# Substitutions in a Nanobody Against a Rhizobiaceae Response Regulator

The target is a response regulator from Rhizobiaceae, possibly a single domain of the protein.

Target sequence: MNLPPEGGGPLSNLSALILEDAFLIAYEAEQALLELGANSVVIFQDLVEAVEAINRSDRFDLAVLDLSLSDGNSIEFAKTIKARGIPFVFTSGYAKPEEVATEFPDVPYLEKPYHFDRLKQVIQDLLKNR

Starting nanobody, numbered sequentially along the chain: QVQLVESGGGSVQAGGSLRLSCAASGTISSFKIVGWFRQAPGKEREGVAALEVGSGRTYYADSVKGRFTVSLDNAKNTVYLQMNSLKPEDTALYYCAAQSSSRRGKFGGNSLDYWGQGTQVTVSA

Backbone model:
């Protein structure tokens, strides 16, 4: 098995998943995680591909999940992520729904539009608690 | 193989307009996304506008929304960026970039497969 070279930064040796269908938002989020030193970042623009990756047992160490996508919402996928112990944050253009508040009370929720420095800070804080 | 060539850059006064062109050597239908990016000296490259080739869906950075329009001319195999109401803050090297239609991201995910060389836009006060 060939491992990628180790990088520097707070996300060194971590693989990240981004679930986001808005191309420019996904691009900027990817750049933010790479600046934090992520070893790899994989972007899925729809739920079907993200579910397939998890079912293949692709390994992810953290996730950034858009709550609403063109093919549905990410709530059920987030339950799978939570069950696997993968830390994650939600992003959304809407105020936090009651279901999210009830089911994911400790998961950070970042309302769009957000500055990508804020995303980086939220991710760093998330990983200090792990 | 695939080459992207930008043109249409130049110097204008604030409030002016420019239209950038991105000519592709391959067919535009072979791309999923074509986008415009910019980098000012000492700043990180940022996304400006993008177009999904199949659906026609467009994306704009908040800083350019309402002023810039991305469009596609299939007959000329060219993507355009119409830039109106230009501000000095729009001064940058502008790049065209594209993602292959068959790409599904792994390491580096949403990385664009093809990049042009860039065209300079300078907006004076």
């Amino acid at each position: 098995m060939n491992l990628p070279p180790e990088g520097g930064g707070p996300l060194s040796n971590l693989s990240a998943l981004i679930l986001e269908d808005a191309f420019l938002i996904a691009y900027e989020a990817e750049q933010a995680l790479l600046e934090l030193g992520a070893n790899s970042v994989v972007i899925f623009q729809d739920l079907v591909e993200a579910v397939e990756a998890i079912n293949r047992s692709d390994r992810f160490d953290l996730a950034v999940l858009d709550l609403s996508l063109s093919d549905g919402n990410s709530i059920e996928f987030a339950k799978t992520i939570k069950a696997r112990g993968i830390p994650f944050v939600f992003t959304s253009g809407y105020a936090k729904p009651e279901e999210v508040a009830t089911e994911f009370p400790d998961v950070p929720y970042l309302e769009k539009p957000y500055h990508f420095d804020r995303l980086k800070q939220v991710i760093q804080d998330l990983l200090k608690n792990r | 193989q695939v080459q992207l060539v930008e043109s249409g850059g130049g110097s204008v006064q604030a409030g002016g307009s420019l239209r950038l062109s991105c000519a592709a050597s391959g067919t535009i239908s072979s791309f999923k996304i074509v986008g415009w990016f910019r980098q000012a000296p000492g700043k990180e490259r940022e996304g400006v506008a993008a177009l999904e080739v199949g659906s026609g869906r467009t994306y704009y950075a908040d800083s350019v929304k309402g002023r810039f329009t991305v469009s596609l001319d299939n007959a000329k195999n060219t993507v355009y960026l119409q830039m109106n109401s230009l501000k000095p803050e729009d001064t940058a090297l502008y790049y065209c970039a594209a993602q292959s239609s068959s790409r599904r991201g792994k390491f580096g995910g949403n990385s664009l497969d093809y990049w042009g060389q860039g065209t300079q836009v300078t907006v004076s006060a």

All structures and outcomes described here are computed predictions, not laboratory measurements.

Trial 1. The variant carrying R104Y and F107R, both in CDR3, is predicted to bind better than the starting design. The binder's Arg104 only grazes the target's Glu49, whereas Tyr104 lies against Phe44 and Glu49 and hydrogen-bonds to Glu49 and the Gln45 backbone. The binder's Phe107 scarcely reaches the target's Val42, whereas Arg107 rests on Phe60 and hydrogen-bonds to Ser15 and the Arg59 backbone. Both new side chains pair a nonpolar surface with a polar tip, which probably suits these mixed patches. Both are kept in the running best.

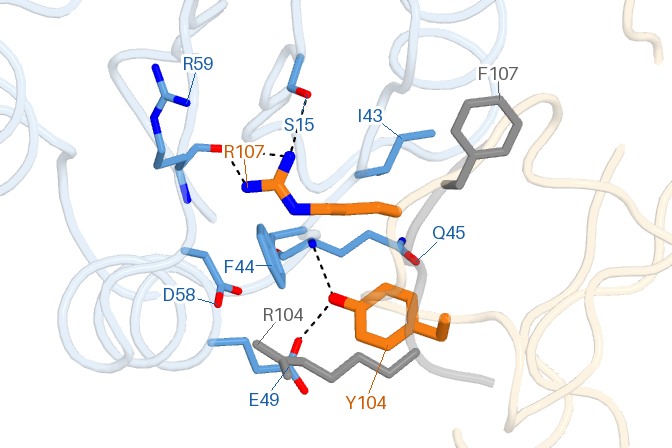
R104Y and F107R near the target's Ser15, Phe44, Gln45, Glu49 and Arg59, with old side chains gray, new ones orange and target residues blue. Throughout, dashed lines are the polar contacts of just the one model drawn; some don't hold up in repeat predictions, and the text doesn't count them.

Trial 2. Should I33F and Y104T be made, predicted recognition of the target deteriorates sharply. In CDR1, Phe33 keeps the isoleucine's contact with the target's Phe23 and adds Gln45. Thr104, however, makes no lasting contact, apparently being too short to replace the tyrosine. The binder's Glu52 and Tyr59 also lose their hydrogen bonds to the target's Gln45. Neither substitution is kept.

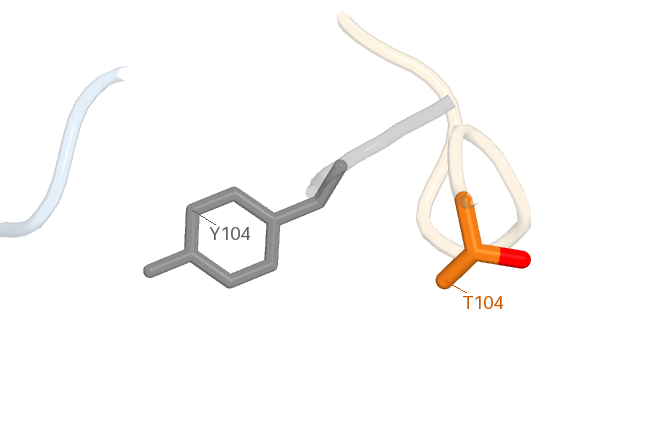
Y104T, with the old binder laid onto the new pose and no target residue close enough to draw.

Trial 3. In silico, Y59L with L112G should greatly lower affinity. In the running best, Tyr59 of CDR2 covers the target's Ala22, Phe23 and Leu24 and hydrogen-bonds to Gln45 and the Asp21 backbone, while Leu112 of CDR3 leans on the target's Phe23 and Tyr27. The variant cannot be placed reliably, so its contacts are unknown. Leucine has no hydroxyl and glycine no side chain, so the pair probably weakens the hold on this hydrophobic patch. Both are discarded.

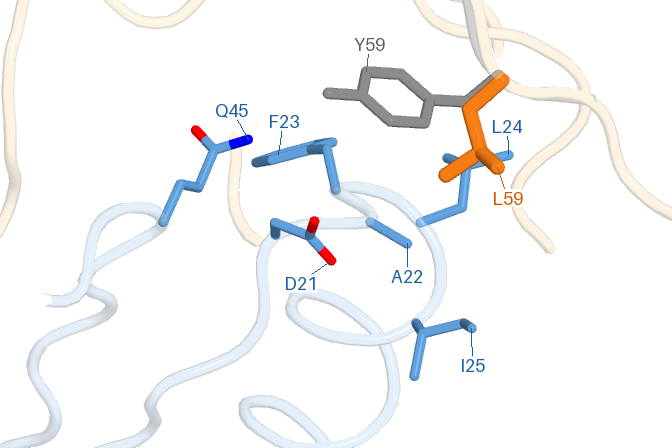
Y59L, with the variant laid onto the earlier pose, near the target's Asp21, Ala22, Phe23, Leu24 and Gln45.

Trial 4. The Y104R and K106Y variant is predicted to be strongly detrimental. Arg104 forms a salt bridge with the target's Glu49 but gives up the ring's contact with Phe44 and the bond to the Gln45 backbone. The binder's neighboring position 106 remains marginal, brushing the target's Val42 as either lysine or tyrosine. A charge pair alone seems a poor replacement for the tyrosine's several interactions, and the running best stands.

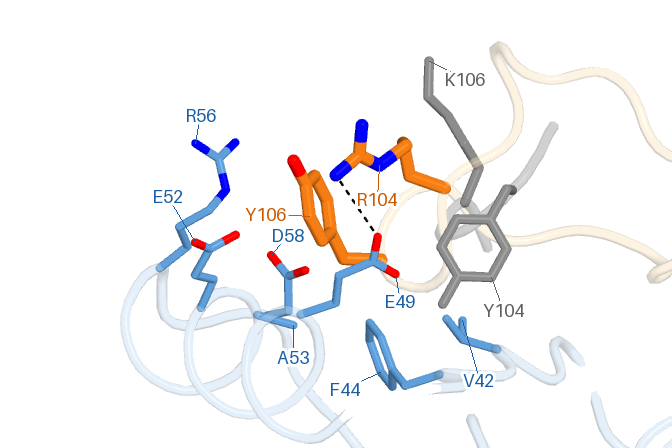
Y104R and K106Y near the target's Val42, Phe44, Glu49, Arg56 and Asp58.

Trial 5. If R107Y and N110S are introduced, recognition is expected to deteriorate. Tyr107 only skims the target's Ser40, losing the arginine's contacts with Ser15, Arg59 and Phe60. Further along CDR3, the shorter Ser110 loses the hydrogen bond that Asn110 makes to the target's Gln31. Both sites may need a polar group held farther out or more flexibly. The pair is dropped.

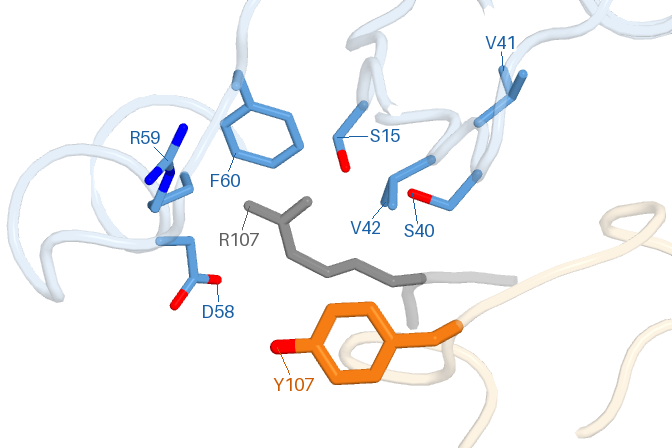
R107Y near the target's Ser15, Ser40, Arg59 and Phe60.

Trial 6. Modelling indicates that A50Y with R103F should lower affinity substantially. The small Ala50 of CDR2 sits against the target's Leu24, while Arg103 of CDR3 lies at the fringe of the target's Glu30 and Val41. No dependable binding mode emerges for the variant. Crowding by a tyrosine at position 50 is plausible but unconfirmed, and neither substitution is retained.

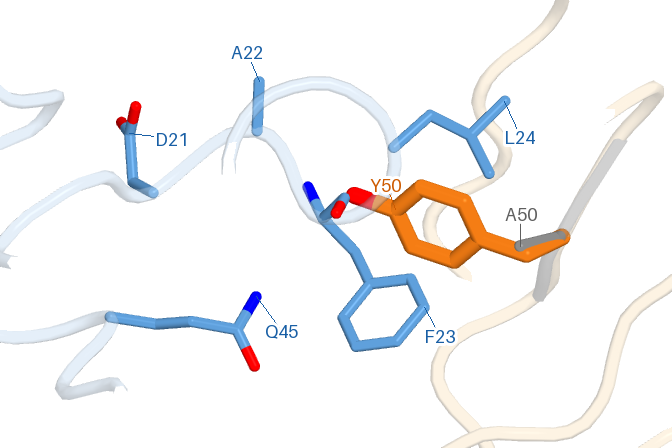
A50Y, with the variant laid onto the earlier pose, near the target's Phe23, Leu24 and Gln45.

Trial 7. For the R107K and N110Q variant, the predicted verdict is beneficial. Lys107 gives up the bond to the target's Ser15 but keeps the Arg59 backbone bond and lies against Val42 as well as Phe60. Gln110, one methylene longer than asparagine, preserves the bond to the target's Gln31 and reaches Leu34. The binder's Tyr104 gains a hydrogen bond to the target's Asp46, although its Gly108 loses a backbone bond to the target's Val41. The gain may come from adding nonpolar contact while keeping polar anchors. Both substitutions enter the running best.

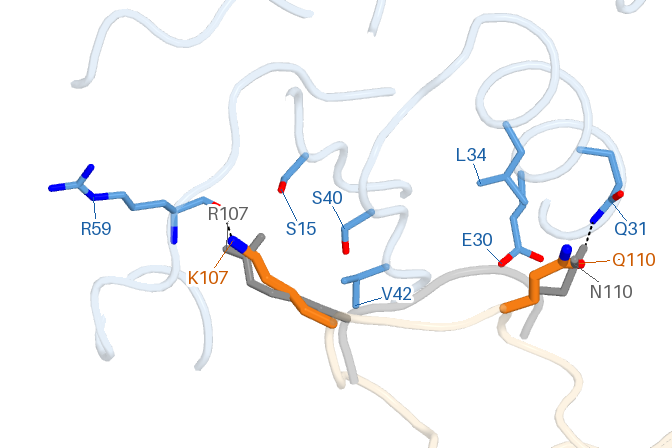
R107K and N110Q near the target's Ser15, Gln31, Leu34, Val42 and Arg59.

Trial 8. Should Y104G and K107R be made, modelled recognition deteriorates severely. Gly104 has no side chain to replace the tyrosine's contacts with the target's Phe44, Gln45, Asp46 and Glu49. Arg107 now only brushes the target around Ser15 and Arg59. Since arginine binds there in the trial 1 model, the missing tyrosine is the likelier cause, perhaps because it steadies the whole loop. The running best is unchanged.

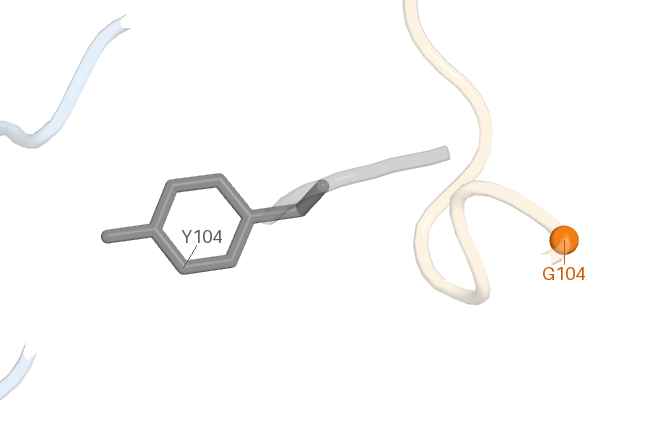
Y104G, with the old binder laid onto the new pose and no target residue within drawing range.

Trial 9. In silico, Y104W with G105L should reduce affinity markedly. Tryptophan is bulkier than Tyr104 and lacks its hydroxyl. Leucine adds a side chain where the binder's Gly105 passes lightly over the target's strand residues Val42, Ile43 and Phe44. The loop may no longer fit, but the variant's placement is too uncertain to show this. Both are set aside.

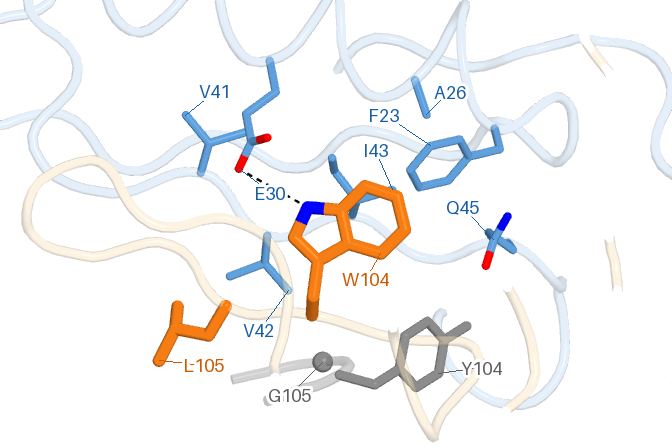
Y104W and G105L near the target's Phe23, Glu30, Val42, Ile43 and Gln45.

Trial 10. The Y104F and S111V variant is predicted to be highly detrimental. Phe104 touches the target's Ile43 and Gln45 but loses Phe44, Glu49 and the tyrosine's hydrogen bonds. In CDR3, Ser111 bonds to the target's Glu30 through both backbone and side chain, whereas Val111 makes only packing contacts with Phe23, Tyr27 and Glu30. Each substitution removes a hydroxyl near a carboxylate, which the new packing apparently cannot offset. Neither is kept.

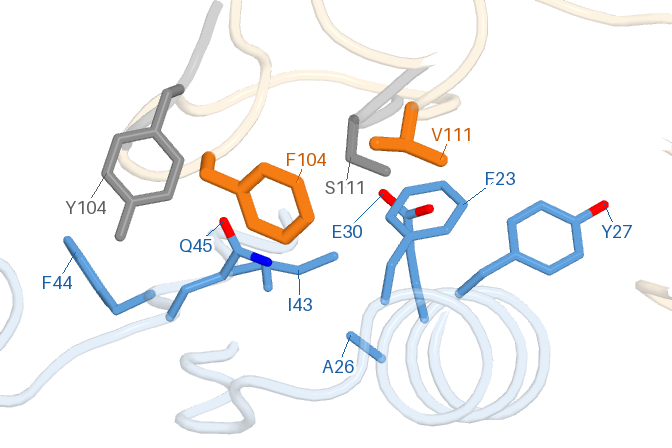
Y104F and S111V near the target's Phe23, Tyr27, Glu30, Ile43 and Gln45.

Trial 11. With I33T and K107Y, recognition is expected to deteriorate greatly. Threonine puts a smaller, more polar group where the binder's Ile33 meets the target's Phe23. Tyrosine replaces the flexible Lys107, which lies along the target's Val42 and Phe60. The complex cannot be modelled with confidence, so the cause is unresolved, although Tyr107 also makes little contact in trial 5. The running best stays.

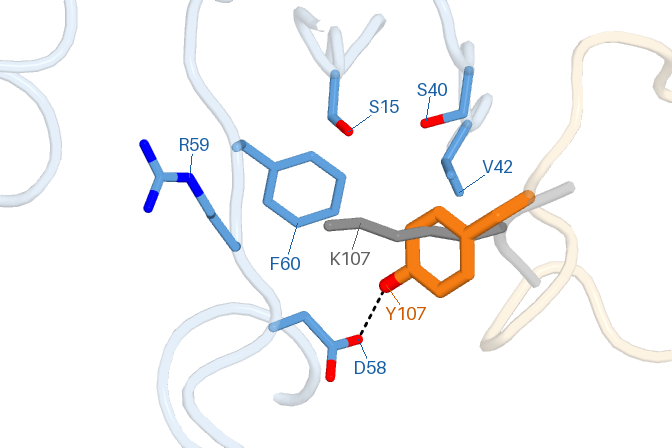
K107Y near the target's Ser15, Val42, Arg59 and Phe60.

Trial 12. By computation, Y104S with Q110L should lower affinity considerably. Ser104 hydrogen-bonds to the target's Glu49 and Gln45 backbone but no longer covers Phe44. Leu110 leaves the target's Gln31 and Leu34 for Phe23, Ala26, Tyr27 and Ile43, with a backbone bond to Glu30. The binder's Glu52 and Tyr59 lose their bonds to the target's Gln45. The new contacts thus seem to come at the expense of established ones, and the pair is discarded.

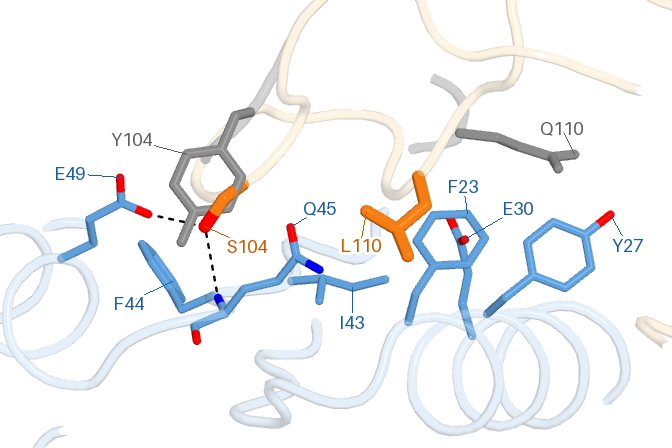
Y104S and Q110L near the target's Phe23, Tyr27, Glu30, Phe44, Gln45 and Glu49.

Trial 13. The predicted verdict on Y59G with S111T is strongly detrimental. Gly59 retains only a faint contact with the target's Leu24, giving up the ring's packing and hydrogen bonds. Thr111 keeps one bond to the target's Glu30 and touches Phe23 and Ile43. The binder's Tyr104 also loses its hold on the target's Phe44 and Gln45 backbone. Removing the ring at 59 is the more drastic change and probably the costlier. Neither is carried forward.

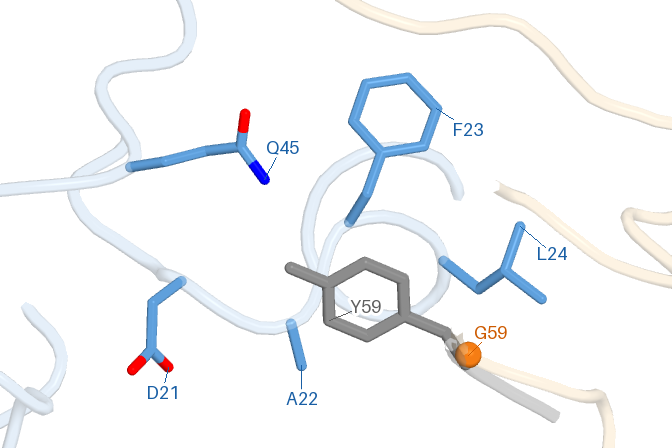
Y59G near the target's Asp21, Ala22, Phe23, Leu24 and Gln45.

Trial 14. Should K106M and K107V be made, predicted recognition falls steeply. Met106 is as peripheral as the lysine it replaces. Val107, short and unable to donate a side-chain hydrogen bond, loses the target's Val42, Arg59 and Phe60. The binder shifts on the target, and its Glu52 and Tyr59 release the target's Gln45. This suggests that Lys107 helps fix the orientation. The running best is retained.

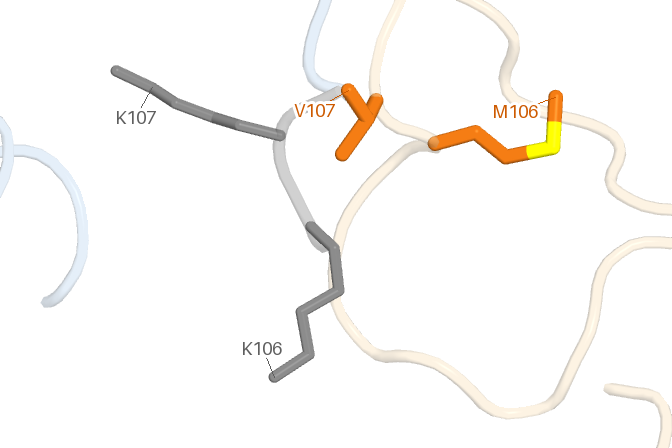
K106M and K107V, with the old binder laid onto the new pose and no target residue near enough to draw.

Trial 15. In silico, I33P with Y104K should weaken affinity greatly. Proline constrains the CDR1 backbone where Ile33 meets the target's Phe23, and lysine removes the ring that Tyr104 lays against the target's Phe44. The variant finds no reliable position on the target, so the two effects cannot be separated. Both are dropped.

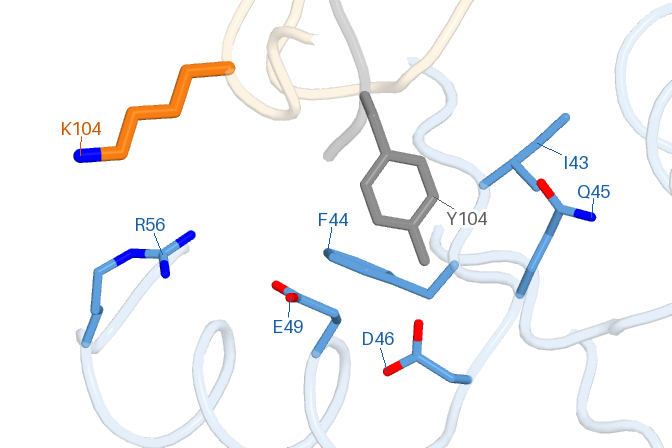
Y104K, with the variant laid onto the earlier pose, near the target's Phe44, Gln45, Asp46 and Glu49.

The best design overall comes from trial 7 and differs from the start by R104Y, F107K and N110Q. It is predicted to bind far better than the starting design, with a confidently modelled interface.

Final sequence: QVQLVESGGGSVQAGGSLRLSCAASGTISSFKIVGWFRQAPGKEREGVAALEVGSGRTYYADSVKGRFTVSLDNAKNTVYLQMNSLKPEDTALYYCAAQSSSRYGKKGGQSLDYWGQGTQVTVSA

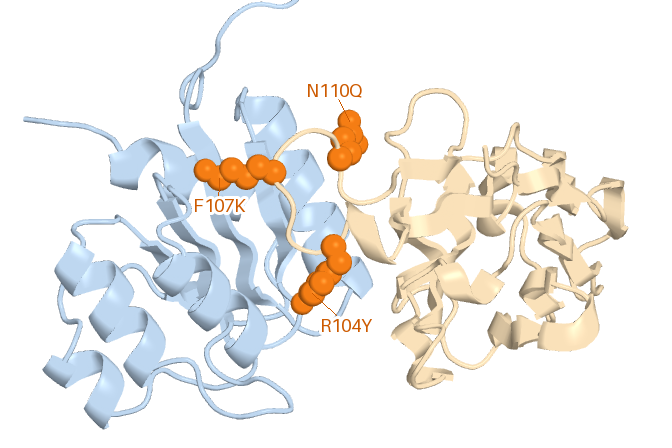
The whole final complex, with the target pale blue, the binder pale orange and the side chains that differ from the start as orange spheres.

Because substitutions come in pairs, individual contributions are inferred. The predictions favor tyrosine at binder position 104, with its ring against the target's Phe44 and hydrogen bonds to Gln45 and Asp46. Every variant that replaces it fares far worse. At 107 they favor a long, flexible, basic side chain that reaches the target's Phe60 and Arg59 backbone. At 110 they favor an amide that bonds to the target's Gln31, and the best design pairs Gln110 with Lys107.

They also favor preserving the binder's Ile33, Phe37, Ala50, Tyr59 and Leu112 around the target's helical Phe23, Leu24 and Tyr27. The hydrogen bonds from the binder's Ser111 to the target's Glu30, and from its Glu52 and Tyr59 to the target's Gln45, appear worth keeping too. On these predictions, a binder should avoid losing either tyrosine, placing short or aromatic side chains at 107, adding bulk at 50 or 105, and trading polar anchors for hydrophobic contact alone.